Q: How does a small protein grip a site where exposed aromatic rings lie among acidic side chains, next to a partly polar helix? The target is a DUF2007 domain-containing protein from Gammaproteobacteria, and the binder is a 64-residue minibinder.

Target sequence: MELVYTHPSHLVVAQARHALERLAIPCVVHNEYAAGAAGELAPIDTWPELWVTRSRDAERARLAIERAQAAIEEADWRCPRCASESPATFEFCWHCGQGRSGG

Starting binder: RSLEDLFRDYSPEYRDEFERFLRLFRSGSPASSEEIRRLLKQLYAIGGEEFKEFVREFVRERNS

In silico complex, binder last:
Amino acid sequence: MELVYTHPSHLVVAQARHALERLAIPCVVHNEYAAGAAGELAPIDTWPELWVTRSRDAERARLAIERAQAAIEEADWRCPRCASESPATFEFCWHCGQGRSGG
Amino acid sequence: RSLEDLFRDYSPEYRDEFERFLRLFRSGSPASSEEIRRLLKQLYAIGGEEFKEFVREFVRERNS
Repeated sequence: MELVYTHPSHLVVAQARHALERLAIPCVVHNEYAAGAAGELAPIDTWPELWVTRSRDAERARLAIERAQAAIEEADWRCPRCASESPATFEFCWHCGQGRSGG
Repeated sequence: RSLEDLFRDYSPEYRDEFERFLRLFRSGSPASSEEIRRLLKQLYAIGGEEFKEFVREFVRERNS
């Protein structure tokens, strides 16, 4: 097992785990509930940790996490049909359903 | 089916954000478009493809 990501917010670590699951990379989170049930930051010594179960996946996992976080920061796109802006991670307009690449 | 339960069980903040998303989206208020985009990003980060599919189906039903 190899540590690939940690953050004081369990929500941010959950986002990173989701990115690995989309690539079918086996992974586990340590200290996921150290801060309790609330969405608060974990104490400094108990930050949630995202580990890959196979060390050979570690570089691929780190790149996937980095790319997923960069994709969230990508600019919104404007729908050609209704001019509504949608997140870069959505391939369709949230307002009218128009596909991004086809229009 | 279980998407609301996912957000409710995952974190109180995300449960509240999902319910806020549903209210804004169902009301049809275009004045909330920036807030809806923010919520889409946050909720996608947790719900992933299941959340995106929910949104796709919701938009299809709203526009039918």

A: It has to cover greasy surface while giving polar groups suitable partners. All structures here are computed, and each effect is judged from the modelled interface, not measured. Each mutant is built on and compared with the reference, the best design so far.

Q: Binder S33, in helix 3, only grazes target W94. What does S33H do?

A: The predicted effect is neutral, so the reference stays. Histidine rests against W94, but binder R62 loses its hydrogen bond to that residue's backbone, which may cancel the gain.

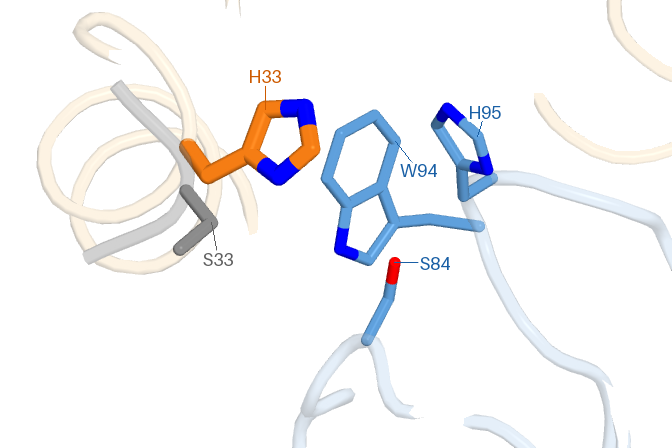
S33H near target S84, W94 and H95, with the old side chain gray, the new one orange and target residues blue. Dashes in these pictures mark polar contacts in a single prediction; a bond that most other predictions lack is treated as absent in the text.

Q: In binder helix 4, K52 lies against target F90 and F92, salt-bridges to E91 and hydrogen-bonds to the T89 backbone. Binder V59 touches target W94 and C96. What about K52V+V59L?

A: The prediction hardly moves, and neither is kept. Valine retains the aromatic contacts without the polar ones, while leucine meets target F92 and W94. New contacts with target H18 may compensate.

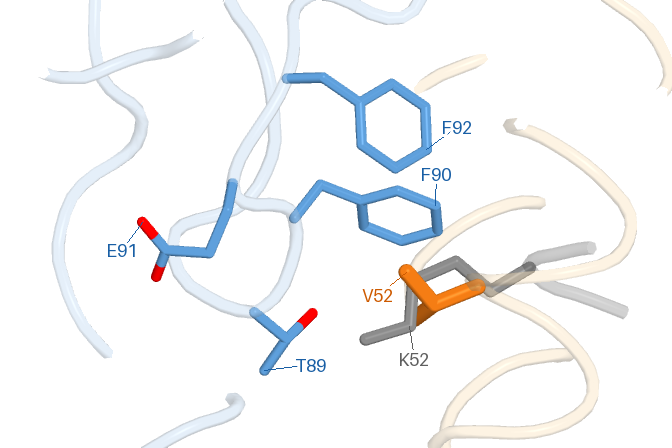
K52V beside target T89, F90, E91 and F92.

Q: And Y14W+S33T? Binder Y14, in helix 2, leans on target L11, while S33 skims target W94.

A: This is also neutral in the prediction and is left behind. Tryptophan seems simply to take over the L11 contact, and threonine finds no steady partner.

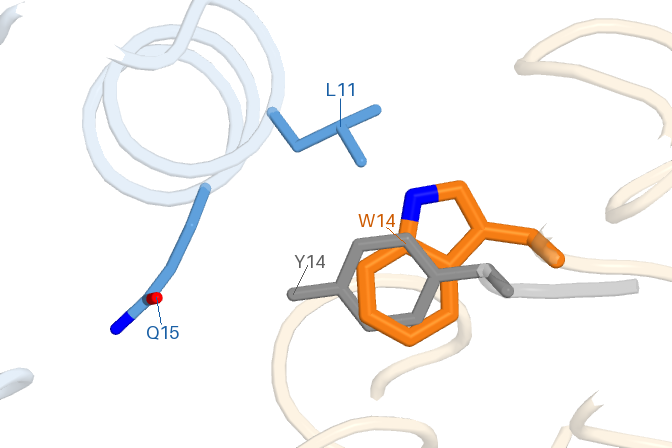
Y14W with target L11 and Q15.

Q: Y14N+F25L+Y44R+V59L changes residues touching, respectively, target L11, W94, T89 with F90, and W94 with C96. How does it fare?

A: The predicted effect is negative, and the mutant is dropped. It has no reliable placement, so its contacts are unknown. Removing three aromatic rings may cost packing, but no single substitution can be blamed.

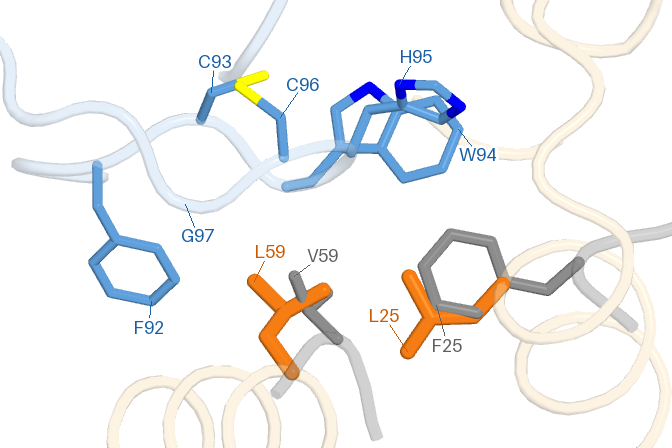
V59L and F25L near target F92, W94 and C96.

Q: What about S11Y+I46E+V55K+R62K? Binder S11 has no steady partner, I46 touches target L11, V55 meets target F90 and F92, and R62 bonds to the target backbone at W94 and H95.

A: A strongly negative predicted effect rules it out, and the binding geometry is uncertain. Putting charges at two hydrophobic contacts is a plausible cause, since burying a charge means stripping away its water.

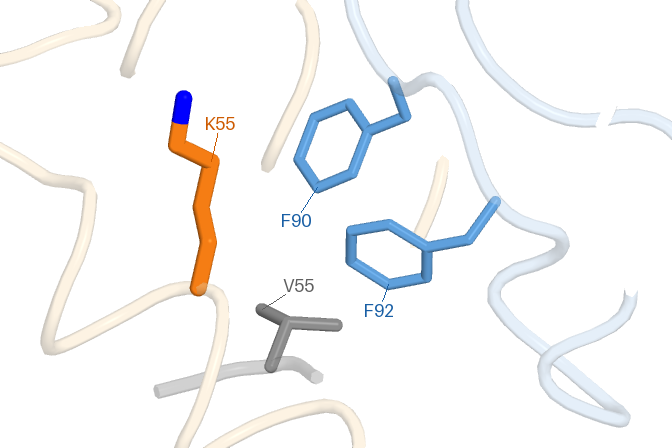
V55K, overlaid on the earlier design's pose, with target F90 and F92.

Q: In binder helix 3, I36 touches target W94, and Y44 covers target T89 and F90. What comes of I36M+Y44Q?

A: Essentially no change is predicted, and the reference stands. Methionine keeps the W94 contact, while glutamine lies against F90 and hydrogen-bonds to T89. A ring at binder position 44 therefore appears dispensable.

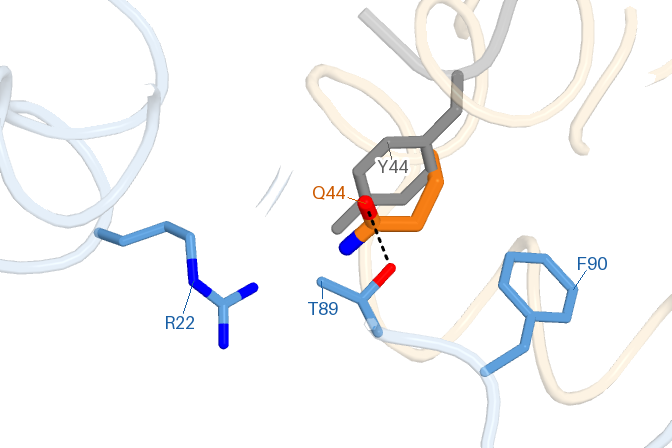
Y44Q with target R22, T89 and F90.

Q: Binder K41 pairs with target D76 and touches P87. What if it changes along with the helix 4 residues facing target T89 to F92, W94 and H95, in K41I+K52E+V55T+R62T?

A: The predicted effect is large and negative, so these are discarded. No dependable pose emerges. Two salt-bridging lysines are gone, and the new glutamate might repel target E91.

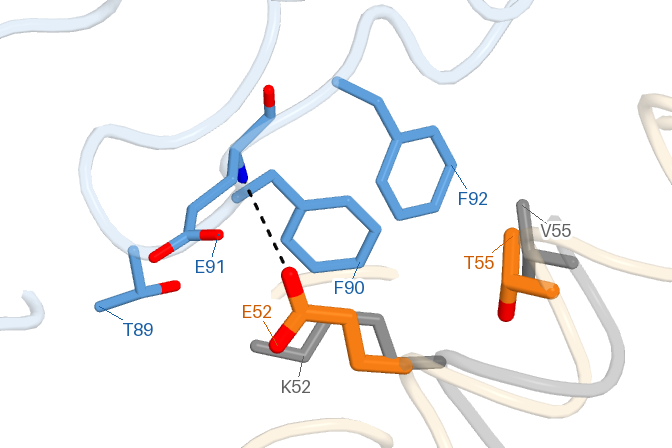
K52E and V55T facing target T89, F90, E91 and F92.

Q: Binder L40 nestles among target P87, F90 and W94, and the binder's loop residue G48 brushes target H18. What does L40R+G48T do?

A: It is rejected for a strongly negative predicted effect, with the complex left ill-defined. Arginine probably suits that hydrophobic cluster poorly, though replacing glycine could also strain the loop.

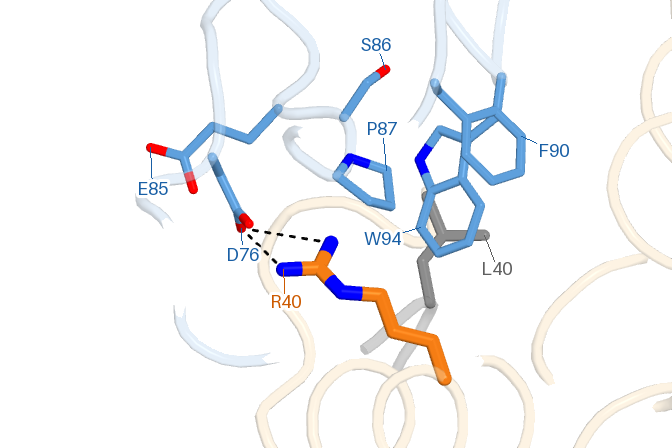
L40R amid target E85, P87, F90 and W94.

Q: And P12L+Y44L? Binder P12, in helix 2, has no lasting contact, while Y44 sits on target T89 and F90.

A: Here the predicted effect is negative, and neither is retained. The binder cannot be placed with confidence. Leucine lacks the polar tip that tyrosine and glutamine share, which may matter, but so may losing proline at the start of a helix.

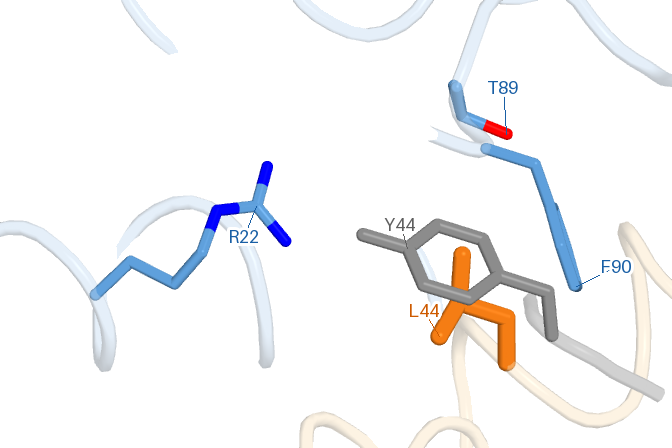
Y44L near target R22, T89 and F90.

Q: Y14V+A45G shrinks two side chains, the first touching target L11 and the second target Q15. What happens?

A: The predicted effect is positive, and this becomes the reference. Valine still reaches L11, while glycine only skims its neighbours. The backbone of binder Q42 now bonds to target Q15, and binder E17 and K41 reach target L11 and I72, respectively. Less bulk may let the helices settle closer, though the pair shares the credit.

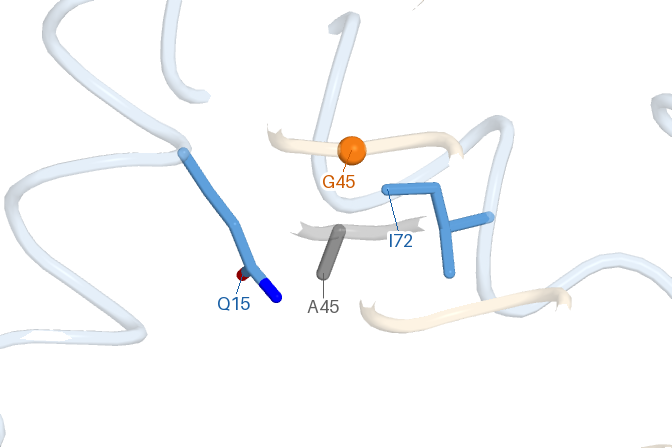
A45G beside target Q15 and I72.

Q: Binder I46 now contacts target A14 and Q15, and its backbone bonds to target H18. Binder K52 still engages target T89 to F92. What about I46E+K52H?

A: The prediction is sharply negative, leaving the reference in place. No trustworthy pose is available, but both mutants containing I46E fare badly, suggesting that a carboxylate is unwelcome there. Losing lysine may contribute.

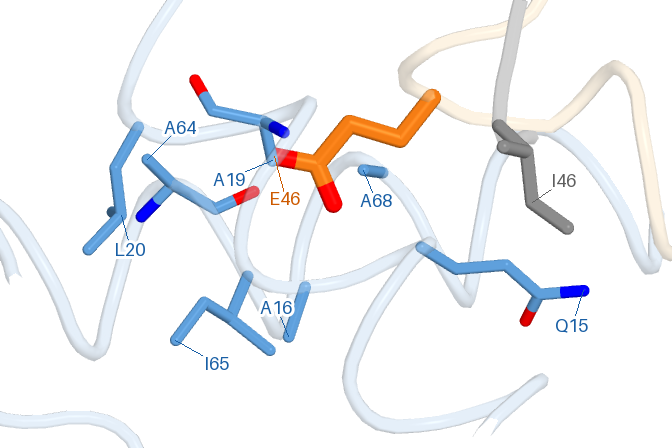
I46E, overlaid on the earlier design's pose, near target Q15, A16, A19 and L20.

Q: What does I46V alone do at that same contact with target A14, Q15 and H18?

A: Its predicted effect is positive, and it is carried forward. Valine keeps the same packing partners and backbone hydrogen bond, so the contacts do not explain the gain. A smaller branched side chain may just fit more easily.

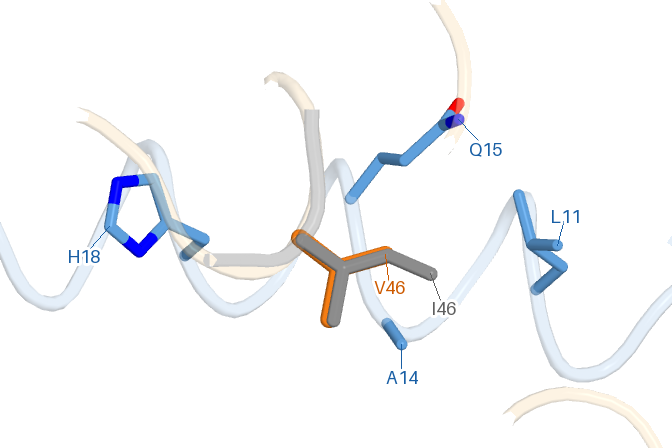
I46V with target L11, A14, Q15 and H18.

Q: Binder I36 and L40 both touch target W94, with L40 also meeting target P87 and F90. How does I36L+L40R fare?

A: It has a large negative predicted effect and is set aside. Its placement is unreliable. Since I36L is conservative and methionine is tolerated there, suspicion falls again on arginine in the hydrophobic cluster.

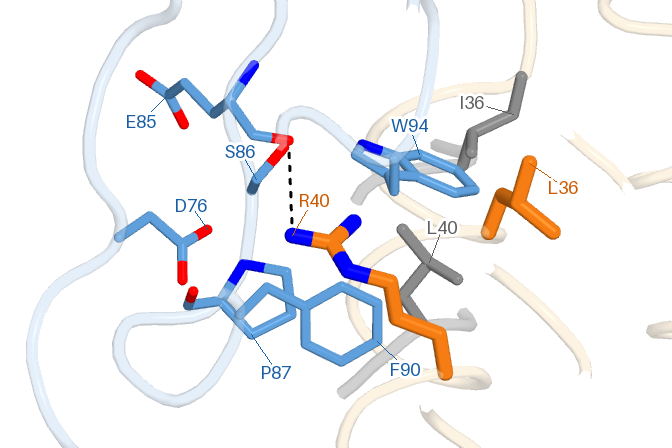
L40R and I36L near target P87, F90 and W94.

Q: In the binder's first loop, Y10 now touches target A14, and S11 touches target H10. What about Y10Q+S11P?

A: The pair joins the reference, with a positive predicted effect. Glutamine makes only glancing contact, while proline lies against target H10, E32 and Y33. Proline may both stiffen the loop and add packing, although its share is not isolated.

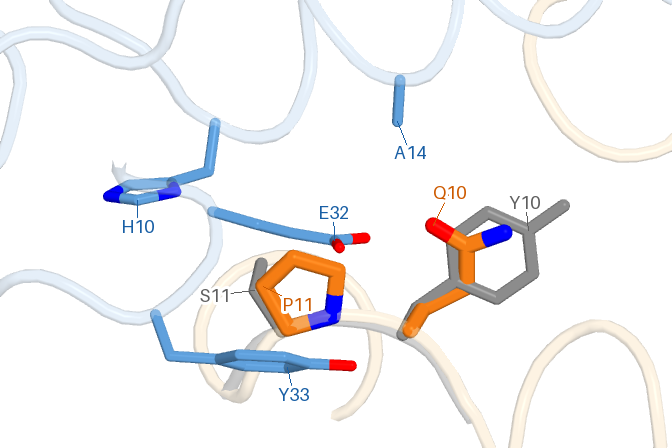
S11P and Y10Q with target H10, A14, E32 and Y33.

Q: Binder G47, at the end of helix 3, scarcely reaches target H18. What does G47F do?

A: The predicted effect is negligible, so glycine stays. The ring hardly engages H18 either, and apparently adds little useful surface.

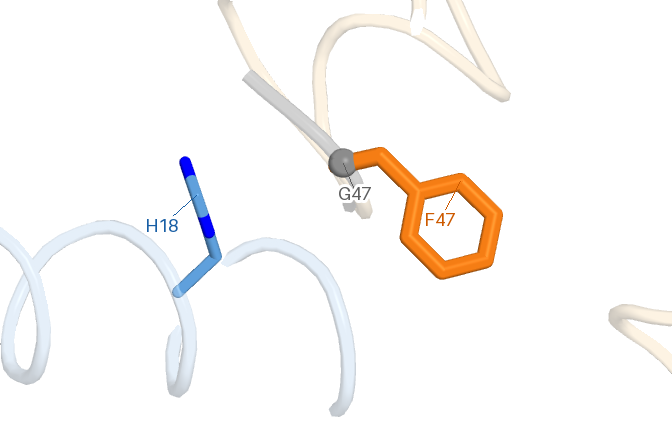
G47F beside target H18.

Q: And Q10K+E13Y+R37H+L40Y? Binder Q10 grazes target A14 and Y33, E13 hydrogen-bonds to target S9 and H10, R37 salt-bridges to target D76 and E85, and L40 occupies the hydrophobic cluster.

A: The result is strongly negative in the prediction, and nothing is kept. Without a credible pose the cause is conjecture: histidine may forfeit the salt bridges, and tyrosine may crowd the cluster.

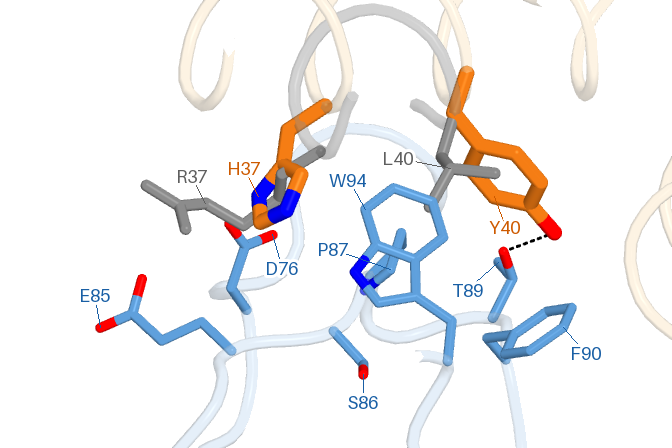
R37H and L40Y near target D76, E85, P87, F90 and W94.

Q: What about E17V+S33H+G47F+F51W? Binder E17 and G47 lightly touch target L11 and H18, respectively, while binder S33 and F51 rest on target W94 and F90.

A: A positive predicted effect makes this the reference. Histidine lies against W94, and the other three only brush the target. Elsewhere, the backbone of binder D9 bonds to target R17 and binder P11 reaches target A14, though some packing is lost. S33H and G47F are each neutral alone on earlier references, and the contacts do not clearly explain the joint gain.

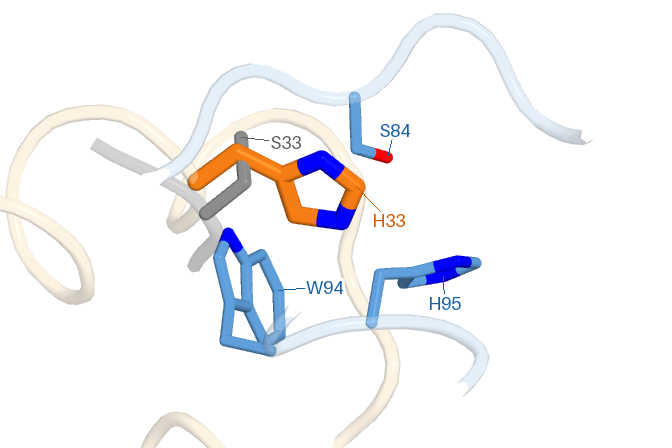
S33H with target S84, W94 and H95.

Q: Binder L6, in helix 1, makes no steady contact with the target. What does L6R do?

A: The predicted effect is strongly negative, so leucine remains. Arginine finds no steady partner either, yet the new contacts with target R17 and A14 disappear, as does binder K52's packing against target F92. Leucine may support the binder's own fold and thereby position the nearby loop.

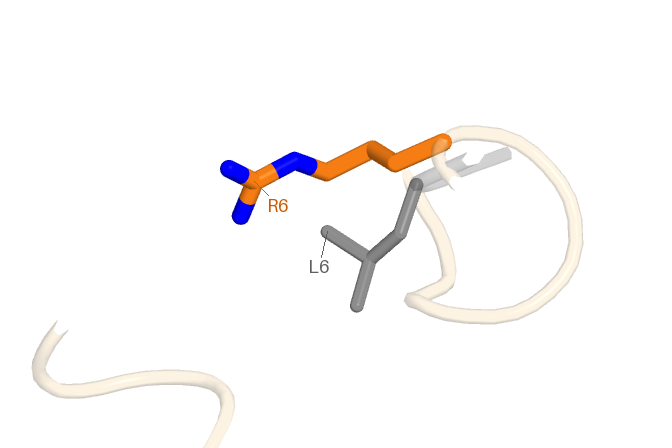
L6R, with no target residue close enough to be drawn.

Q: And I36F+R37H+Y44L+F47H? Binder I36 meets target W94, R37 engages target D76 and E85, Y44 covers target I72, T89 and F90, and F47 skims target H18.

A: The reference holds, because the predicted effect is large and negative. How this mutant sits is unclear. R37H and Y44L each occur in other unfavorable mutants, so a lost salt bridge and altered packing are plausible causes.

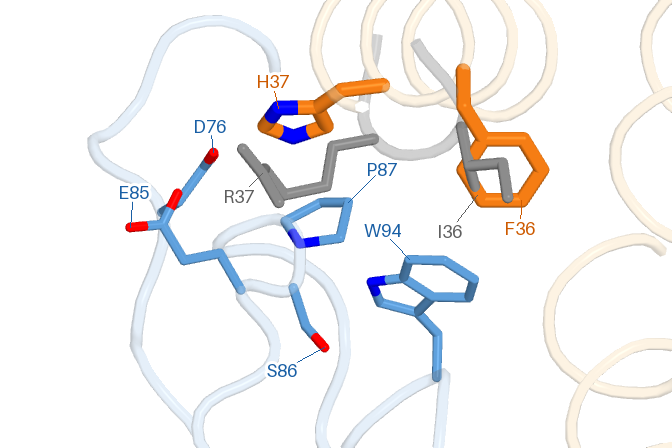
R37H and I36F near target D76, E85, P87 and W94.

Q: Which design comes out best overall?

A: The one carrying Y10Q+S11P+Y14V+E17V+S33H+A45G+I46V+G47F+F51W. Against the start, its predicted effect is strongly positive, and its interface is modelled with confidence.

Final binder: RSLEDLFRDQPPEVRDVFERFLRLFRSGSPASHEEIRRLLKQLYGVFGEEWKEFVREFVRERNS

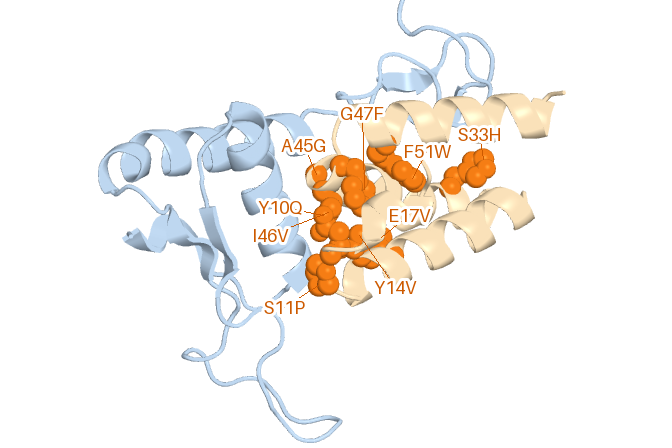
The final complex, with the target pale blue, the binder pale orange and side chains that differ from the start as orange spheres.

Q: What does this target want from a binder?

A: The predictions favor hydrophobic cover for target P87, F90, F92 and W94, supplied by binder F25, I36, L40, V55 and V59. Around it they favor positive charges: binder R37 and K41 opposite target D76, and binder K52 and R56 opposite target E91, although K52 is replaceable in one combination. Binder R62 adds a hydrogen bond to the target backbone, and binder position 44 accepts tyrosine or glutamine.

Along the target helix from H10 to H18, the predictions favor compact side chains and backbone hydrogen bonds: valine at binder position 46, V14 together with G45, and P11 together with Q10.

They disfavor arginine at binder position 6, even though it lies away from the interface. Charges at binder positions 40, 46 and 55 also look best avoided, as do R37H, L40Y and Y44L, though that evidence comes only from mutants with several substitutions.